# Side-chain chemistry at a transposase interface

A surface that mixes aromatic rings with long, charged side chains poses a double problem: a binder must cover the nonpolar patches while compensating any polar groups it deprives of water. The Campylobacterales transposase IS200-like domain-containing protein presents such a surface, here to a three-helix minibinder of 68 residues. All structures and binding changes are computed from modelled interfaces, and none is measured.

Target sequence: MARIKRVVIPNIPHHITQRGVRSINIFFKHEDYEYYKNLLLRQCKLHEVDIVSYCLMTNHVHIIAIPKYRESLSKAIGETHRLYTRKINFEQKVKGHLFQERFYSTPLDEAHFLHALKYVEQNPVKAYMVDYPWDYKYTSARYRLNIIKEDPLLSNYEVIDKIGNYKEFLQEDTQSNFIKEKTRTGKPCGDDNFYDEIESLTGIDYKSKKAGRPKKEEN

Starting binder: SLMIRAEDYFFALKDLFDDDPERFPDLSREADAAFARFHDAMFSGNDEDRTSRDFAEALDEIAELARQ

Each mutant is compared with the template, the best design up to that point. Edits are always in the binder.

## Helices 1 and 2 against the target's strands

Lys14→Met replaces a helix 1 residue that only grazes the target's Gln100 and Tyr104. Predicted affinity is greatly reduced, and the edit is dropped. Methionine packs on Tyr104, but the binder shifts and its Asp32 loses a hydrogen bond to that tyrosine, perhaps costing more than the packing repays.

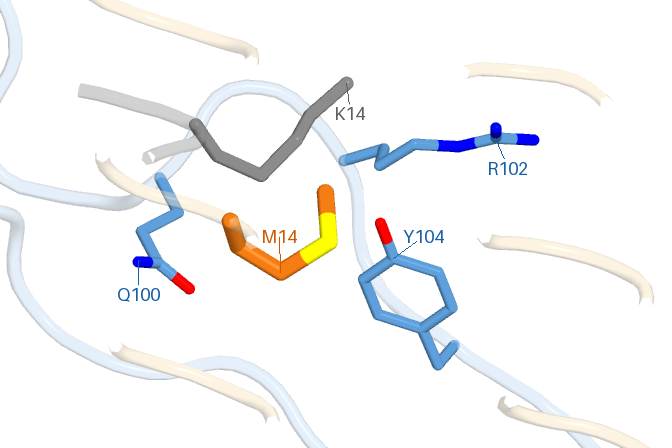
Lys14→Met beside target Gln100, Arg102 and Tyr104, with the old side chain gray, the new one orange and target residues blue. Throughout, dashed lines are the polar contacts of just the one model drawn; some don't hold up in repeat predictions, and the text doesn't count them.

Asp32→Gln alters that helix 2 aspartate, which also forms a salt bridge with target Arg102. The binder is predicted to bind far more loosely, so aspartate stays. The mutant cannot be placed reliably; a longer, neutral amide plausibly makes a poor substitute for the short carboxylate.

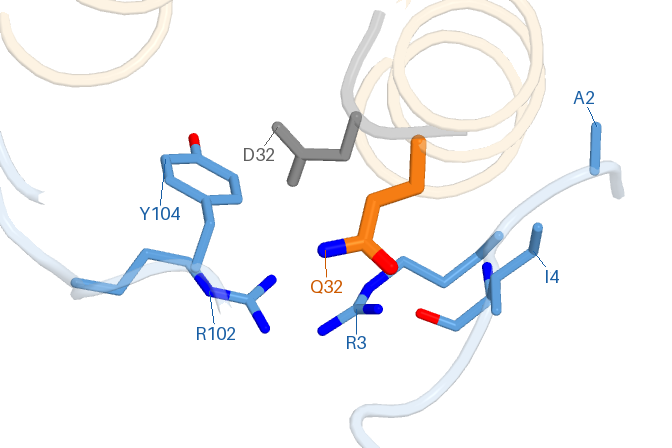
Asp32→Gln, overlaid on the template pose, near target Arg102 and Tyr104.

Asp8→Asn and His39→Leu come together. In helix 1, Asp8 forms a salt bridge with target Arg19; in helix 2, His39 rests on target His15. Predicted binding is stronger, and this mutant becomes the template. Asn8 holds Arg19 by a hydrogen bond, while Leu39 only brushes target His15, Thr106 and Tyr119. The pose shifts, and binder Tyr9 leaves target Ile198. These contacts do not explain the gain, and neither edit can be credited alone.

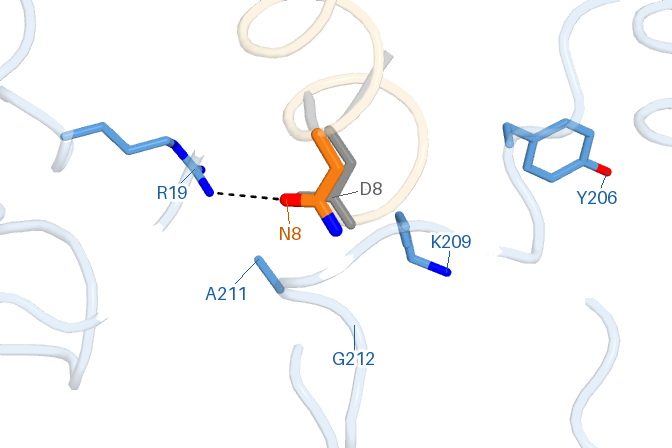
Asp8→Asn with target Arg19, Tyr206 and Lys209.

## Helix 3 and neighbouring contacts

Glu57→Met changes a helix 3 position with no stable target contact. The edit is predicted to hinder binding and is discarded. Methionine finds no lasting partner either, and although the binder moves, the contacts offer no explanation.

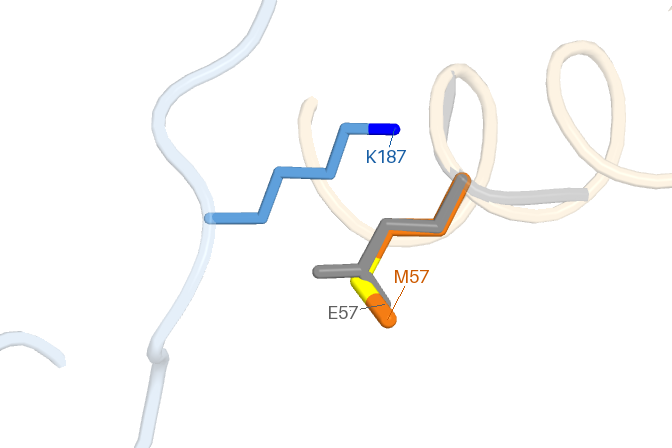
Glu57→Met near target Lys187, with the template overlaid on the new pose.

Phe43→His is paired with Glu64→Gly. Phe43, in helix 2, nestles among target His15, Leu108, His112, Ala116 and Tyr119, whereas Glu64, in helix 3, has no regular partner. The computed strength of binding shrinks sharply, and neither edit is kept. No dependable pose emerges. A smaller, polar ring may fill the pocket poorly, and glycine may loosen helix 3, but the effects cannot be separated.

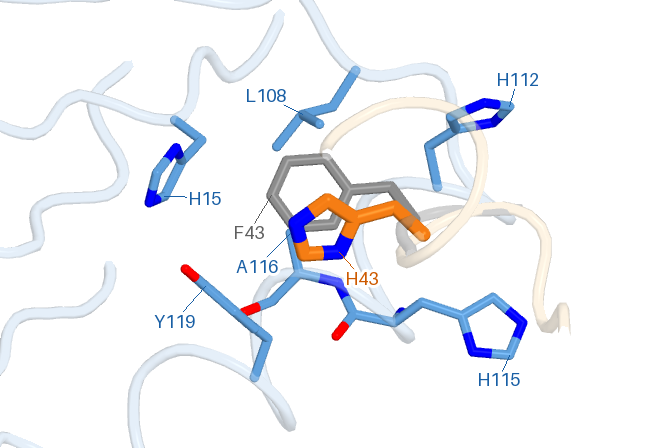
Phe43→His, overlaid on the template pose, among target His15, Leu108, His112, His115, Ala116 and Tyr119.

Asp60→Phe replaces another helix 3 residue without a persistent target contact. Predicted affinity is much reduced, and the template stands. The mutant's placement is too uncertain to reveal a cause, though an exposed ring could favor competing orientations.

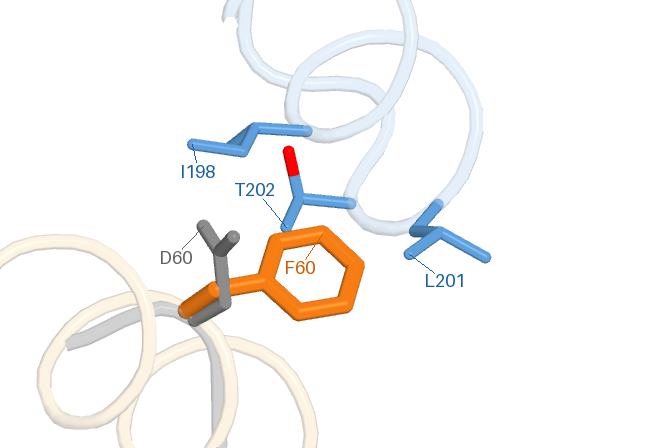
Asp60→Phe, overlaid on the template pose, near target Ile198, Leu201 and Thr202.

Tyr9→Phe in helix 1 accompanies Arg67→Glu in helix 3; neither original residue consistently touches the target in this template. The binder is expected to bind more loosely, and the pair is dropped. Phe9 packs on target Cys189, Gly190, Phe194 and Tyr195. Glu67 also reaches Phe194, but lies close to the target's acidic Asp191 and Glu197, and binder Ser1 loses its packing on target Lys126 as the pose shifts. Charge repulsion may outweigh the new packing, although neither edit is tested alone.

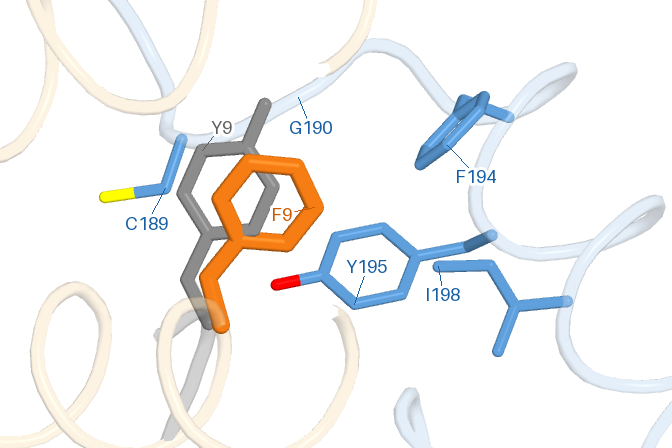
Tyr9→Phe near target Cys189, Gly190, Phe194, Tyr195 and Ile198, with the template overlaid on the new pose.

## Contacts along helix 1

Asp15→Glu lengthens a side chain that packs on target Arg22 and hydrogen-bonds to both its backbone and Gln100. Predicted binding is weaker, so Asp15 remains. Glutamate keeps the packing and the Gln100 bond but trades the backbone bond for a salt bridge with Arg22. The shifted binder also gains packing on target Phe194 and Ile198. A short side chain fastened to the backbone may be worth more than a flexible ion pair.

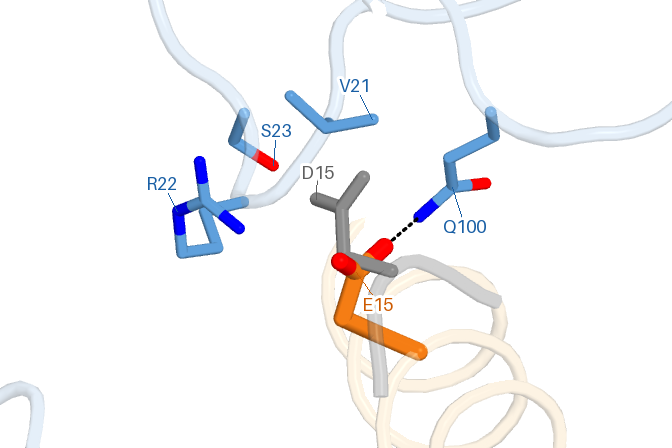
Asp15→Glu beside target Val21, Arg22, Ser23 and Gln100.

Ile4→Trp enlarges a binder residue lying against target Lys126 and Ala127. The edit is predicted to hinder binding severely and is not retained. Tryptophan keeps Ala127 and reaches target Tyr128 and Tyr195, but leaves Lys126. The binder shifts, gaining packing on target Phe194 and Ile198 while its Met42 loses target Tyr119. The ring probably departs too far from isoleucine's shape to preserve the seating.

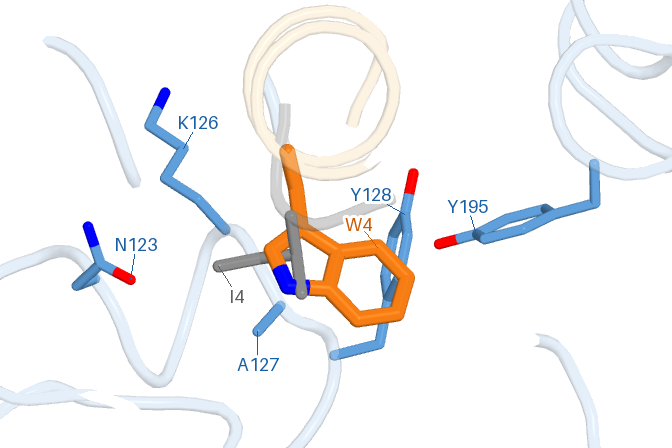
Ile4→Trp with target Asn123, Lys126, Ala127, Tyr128 and Tyr195.

Ile4→Leu puts an isomer at the same position beside Lys126 and Ala127. The modelled strength of binding shrinks, less steeply than with tryptophan, and isoleucine stays. Leucine touches both target residues, yet the pose moves and binder Ser1 loses its backbone hydrogen bond to target Tyr128. Together, the two mutants suggest that shape matters here as well as hydrophobicity.

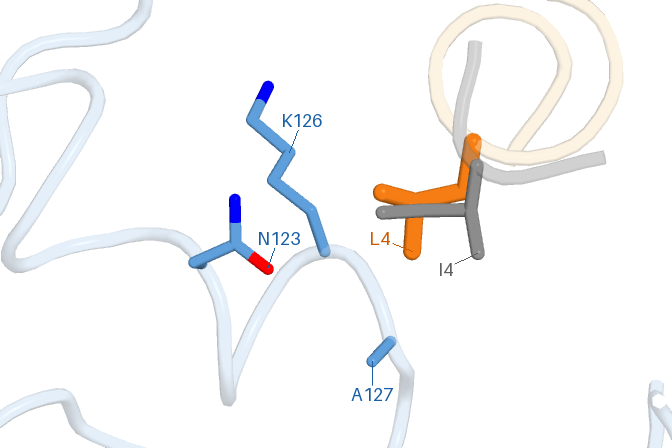
Ile4→Leu with target Asn123, Lys126 and Ala127.

Phe11→Trp is combined with Phe35→His. Phe11 packs on target Arg19 and makes a backbone hydrogen bond to Gln100; Phe35, in helix 2, covers target Thr17 and Tyr104. Predicted affinity is reduced, and both phenylalanines remain. Trp11 packs on Arg19, Gln100 and Tyr104 without the hydrogen bond, while His35 scarcely reaches Tyr104. Either the lost bond or the thinner cover over the target's strands could be responsible.

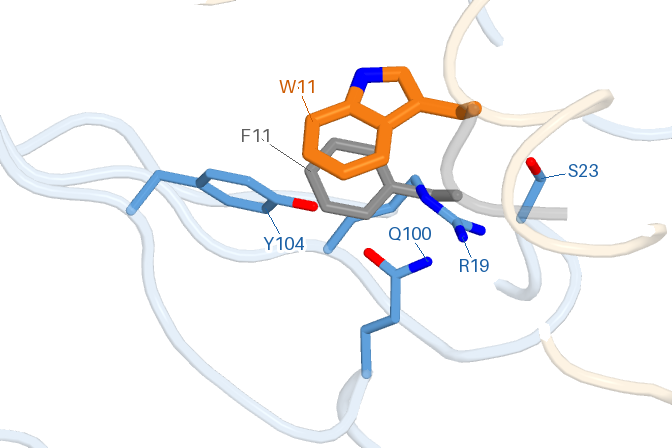
Phe11→Trp beside target Arg19, Ser23, Gln100 and Tyr104.

## Helix 2, the adjoining loop and helix 3

Asp40→Phe replaces a helix 2 residue that lightly touches target His112. The binder is predicted to bind more tightly, and this mutant becomes the template. The ring packs on target His112, Tyr195 and Tyr206. In the adjusted pose, binder Leu39 gains target Tyr119, Phe43 gains His115, and Arg29 gains the target's Ile4. An aromatic ring probably suits these aromatic surroundings better than a carboxylate that needs water.

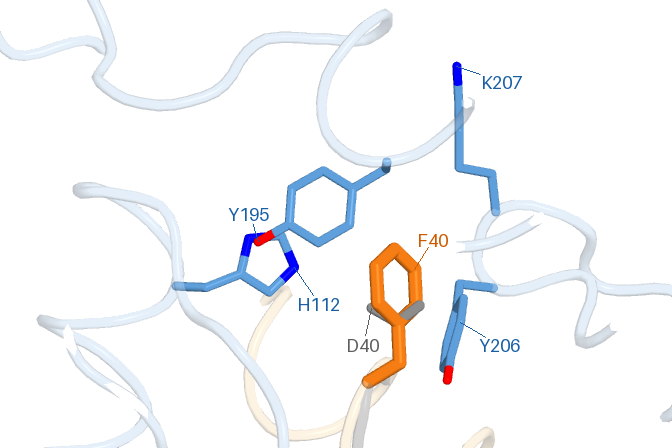
Asp40→Phe near target His112, Tyr195, Tyr206 and Lys207, with the previous template overlaid on the new pose.

Asp32→Gln recurs in this template, where aspartate packs on the target's Ile4 and Tyr104 and hydrogen-bonds to the latter. Predicted binding is far weaker, and the edit is again dropped, with no reliable pose to inspect. Since this template lacks the Arg102 salt bridge, the aspartate's fit against Tyr104 is a plausible common factor.

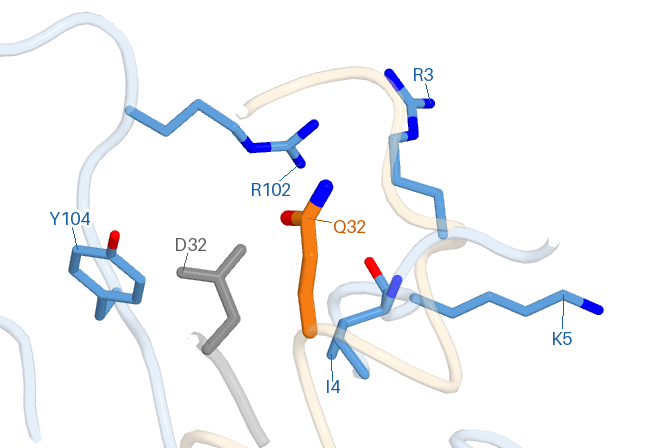
Asp32→Gln, overlaid on the template pose, near target Ile4, Arg102 and Tyr104.

Phe55→Met alters a helix 3 residue with no sustained target contact. The edit is predicted to hinder binding greatly, so phenylalanine stays. Methionine also stays clear of the target, but the binder shifts and its Ser1 loses the backbone bond to target Tyr128. The ring may support the binder's own fold.

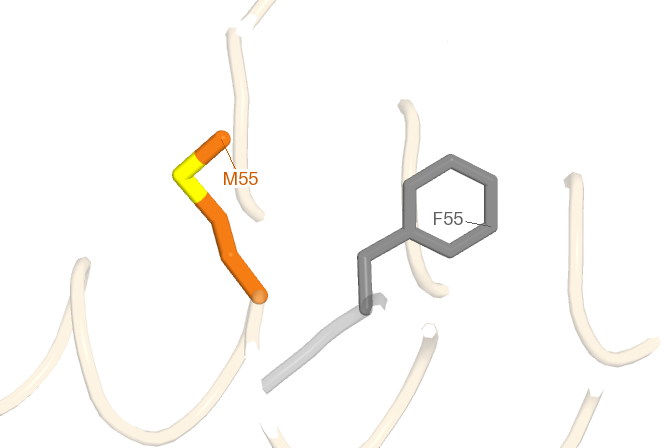
Phe55→Met, with the template overlaid on the new pose and no target residue close enough to draw.

Asn46→Asp changes the loop after helix 2, where asparagine skims target Thr174. The predicted strength of binding grows, and the edit is carried forward. Aspartate has no stable target partner, but binder Ala36 now packs on target Leu201 and Thr202, and Arg37 hydrogen-bonds to the Thr202 backbone. Binder Arg29 loses target Ile4, and Phe40 loses Tyr195. The benefit appears indirect, perhaps through the loop's influence on helix 2.

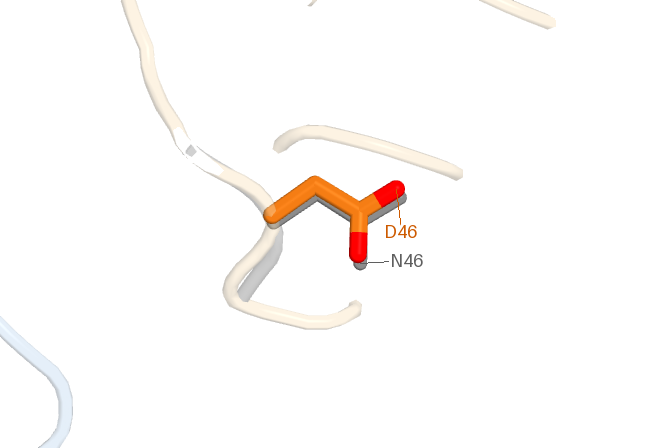
Asn46→Asp, with no target residue close enough to draw.

## The interface as a whole

The best design carries Asp8→Asn, His39→Leu, Asp40→Phe and Asn46→Asp. Its interface is modelled with confidence, and its predicted binding is far stronger than that of the starting binder.

Final binder: SLMIRAENYFFALKDLFDDDPERFPDLSREADAAFARFLFAMFSGDDEDRTSRDFAEALDEIAELARQ

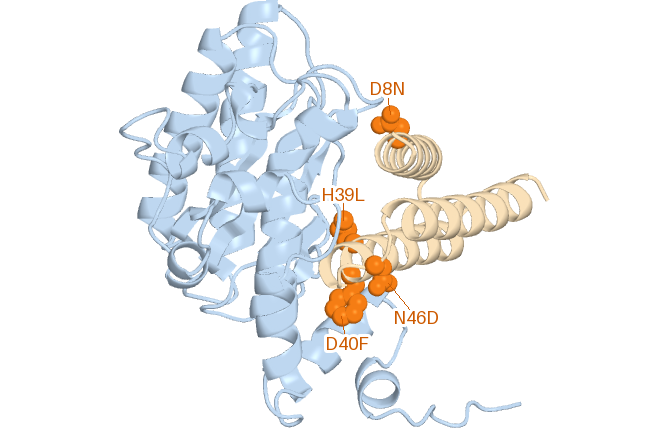
The final complex, with the target pale blue, the binder pale orange and side chains that differ from the start as orange spheres.

The predictions favor an aromatic face on helix 2. Binder Phe40 packs on target His112, Phe194, Ile198 and Tyr206, and Phe43 fills the neighbouring pocket that includes Leu108, Ala116 and Tyr119. Binder Phe10, Phe11 and Phe35 cover target Tyr104. Of these rings, only Phe40 is supported by a single edit.

Around them, the predictions favor short polar groups and close shape matching: binder Asp32 at target Arg102 and Tyr104, Asp15 at the Arg22 backbone and Gln100, and Ile4 on Lys126 and Ala127, beside the backbone bonds of Ser1. Neutral Asn8 at target Arg19 is favored in combination with Leu39. Away from direct contact, the models prefer Asp46 and Phe55.

The predictions disfavor lengthening Asp15 or Asp32, reshaping Ile4, and putting hydrophobic side chains at binder positions 14, 57 or 60. More tentatively, they argue against histidine at positions 35 and 43, and against an acid near target Asp191 and Glu197.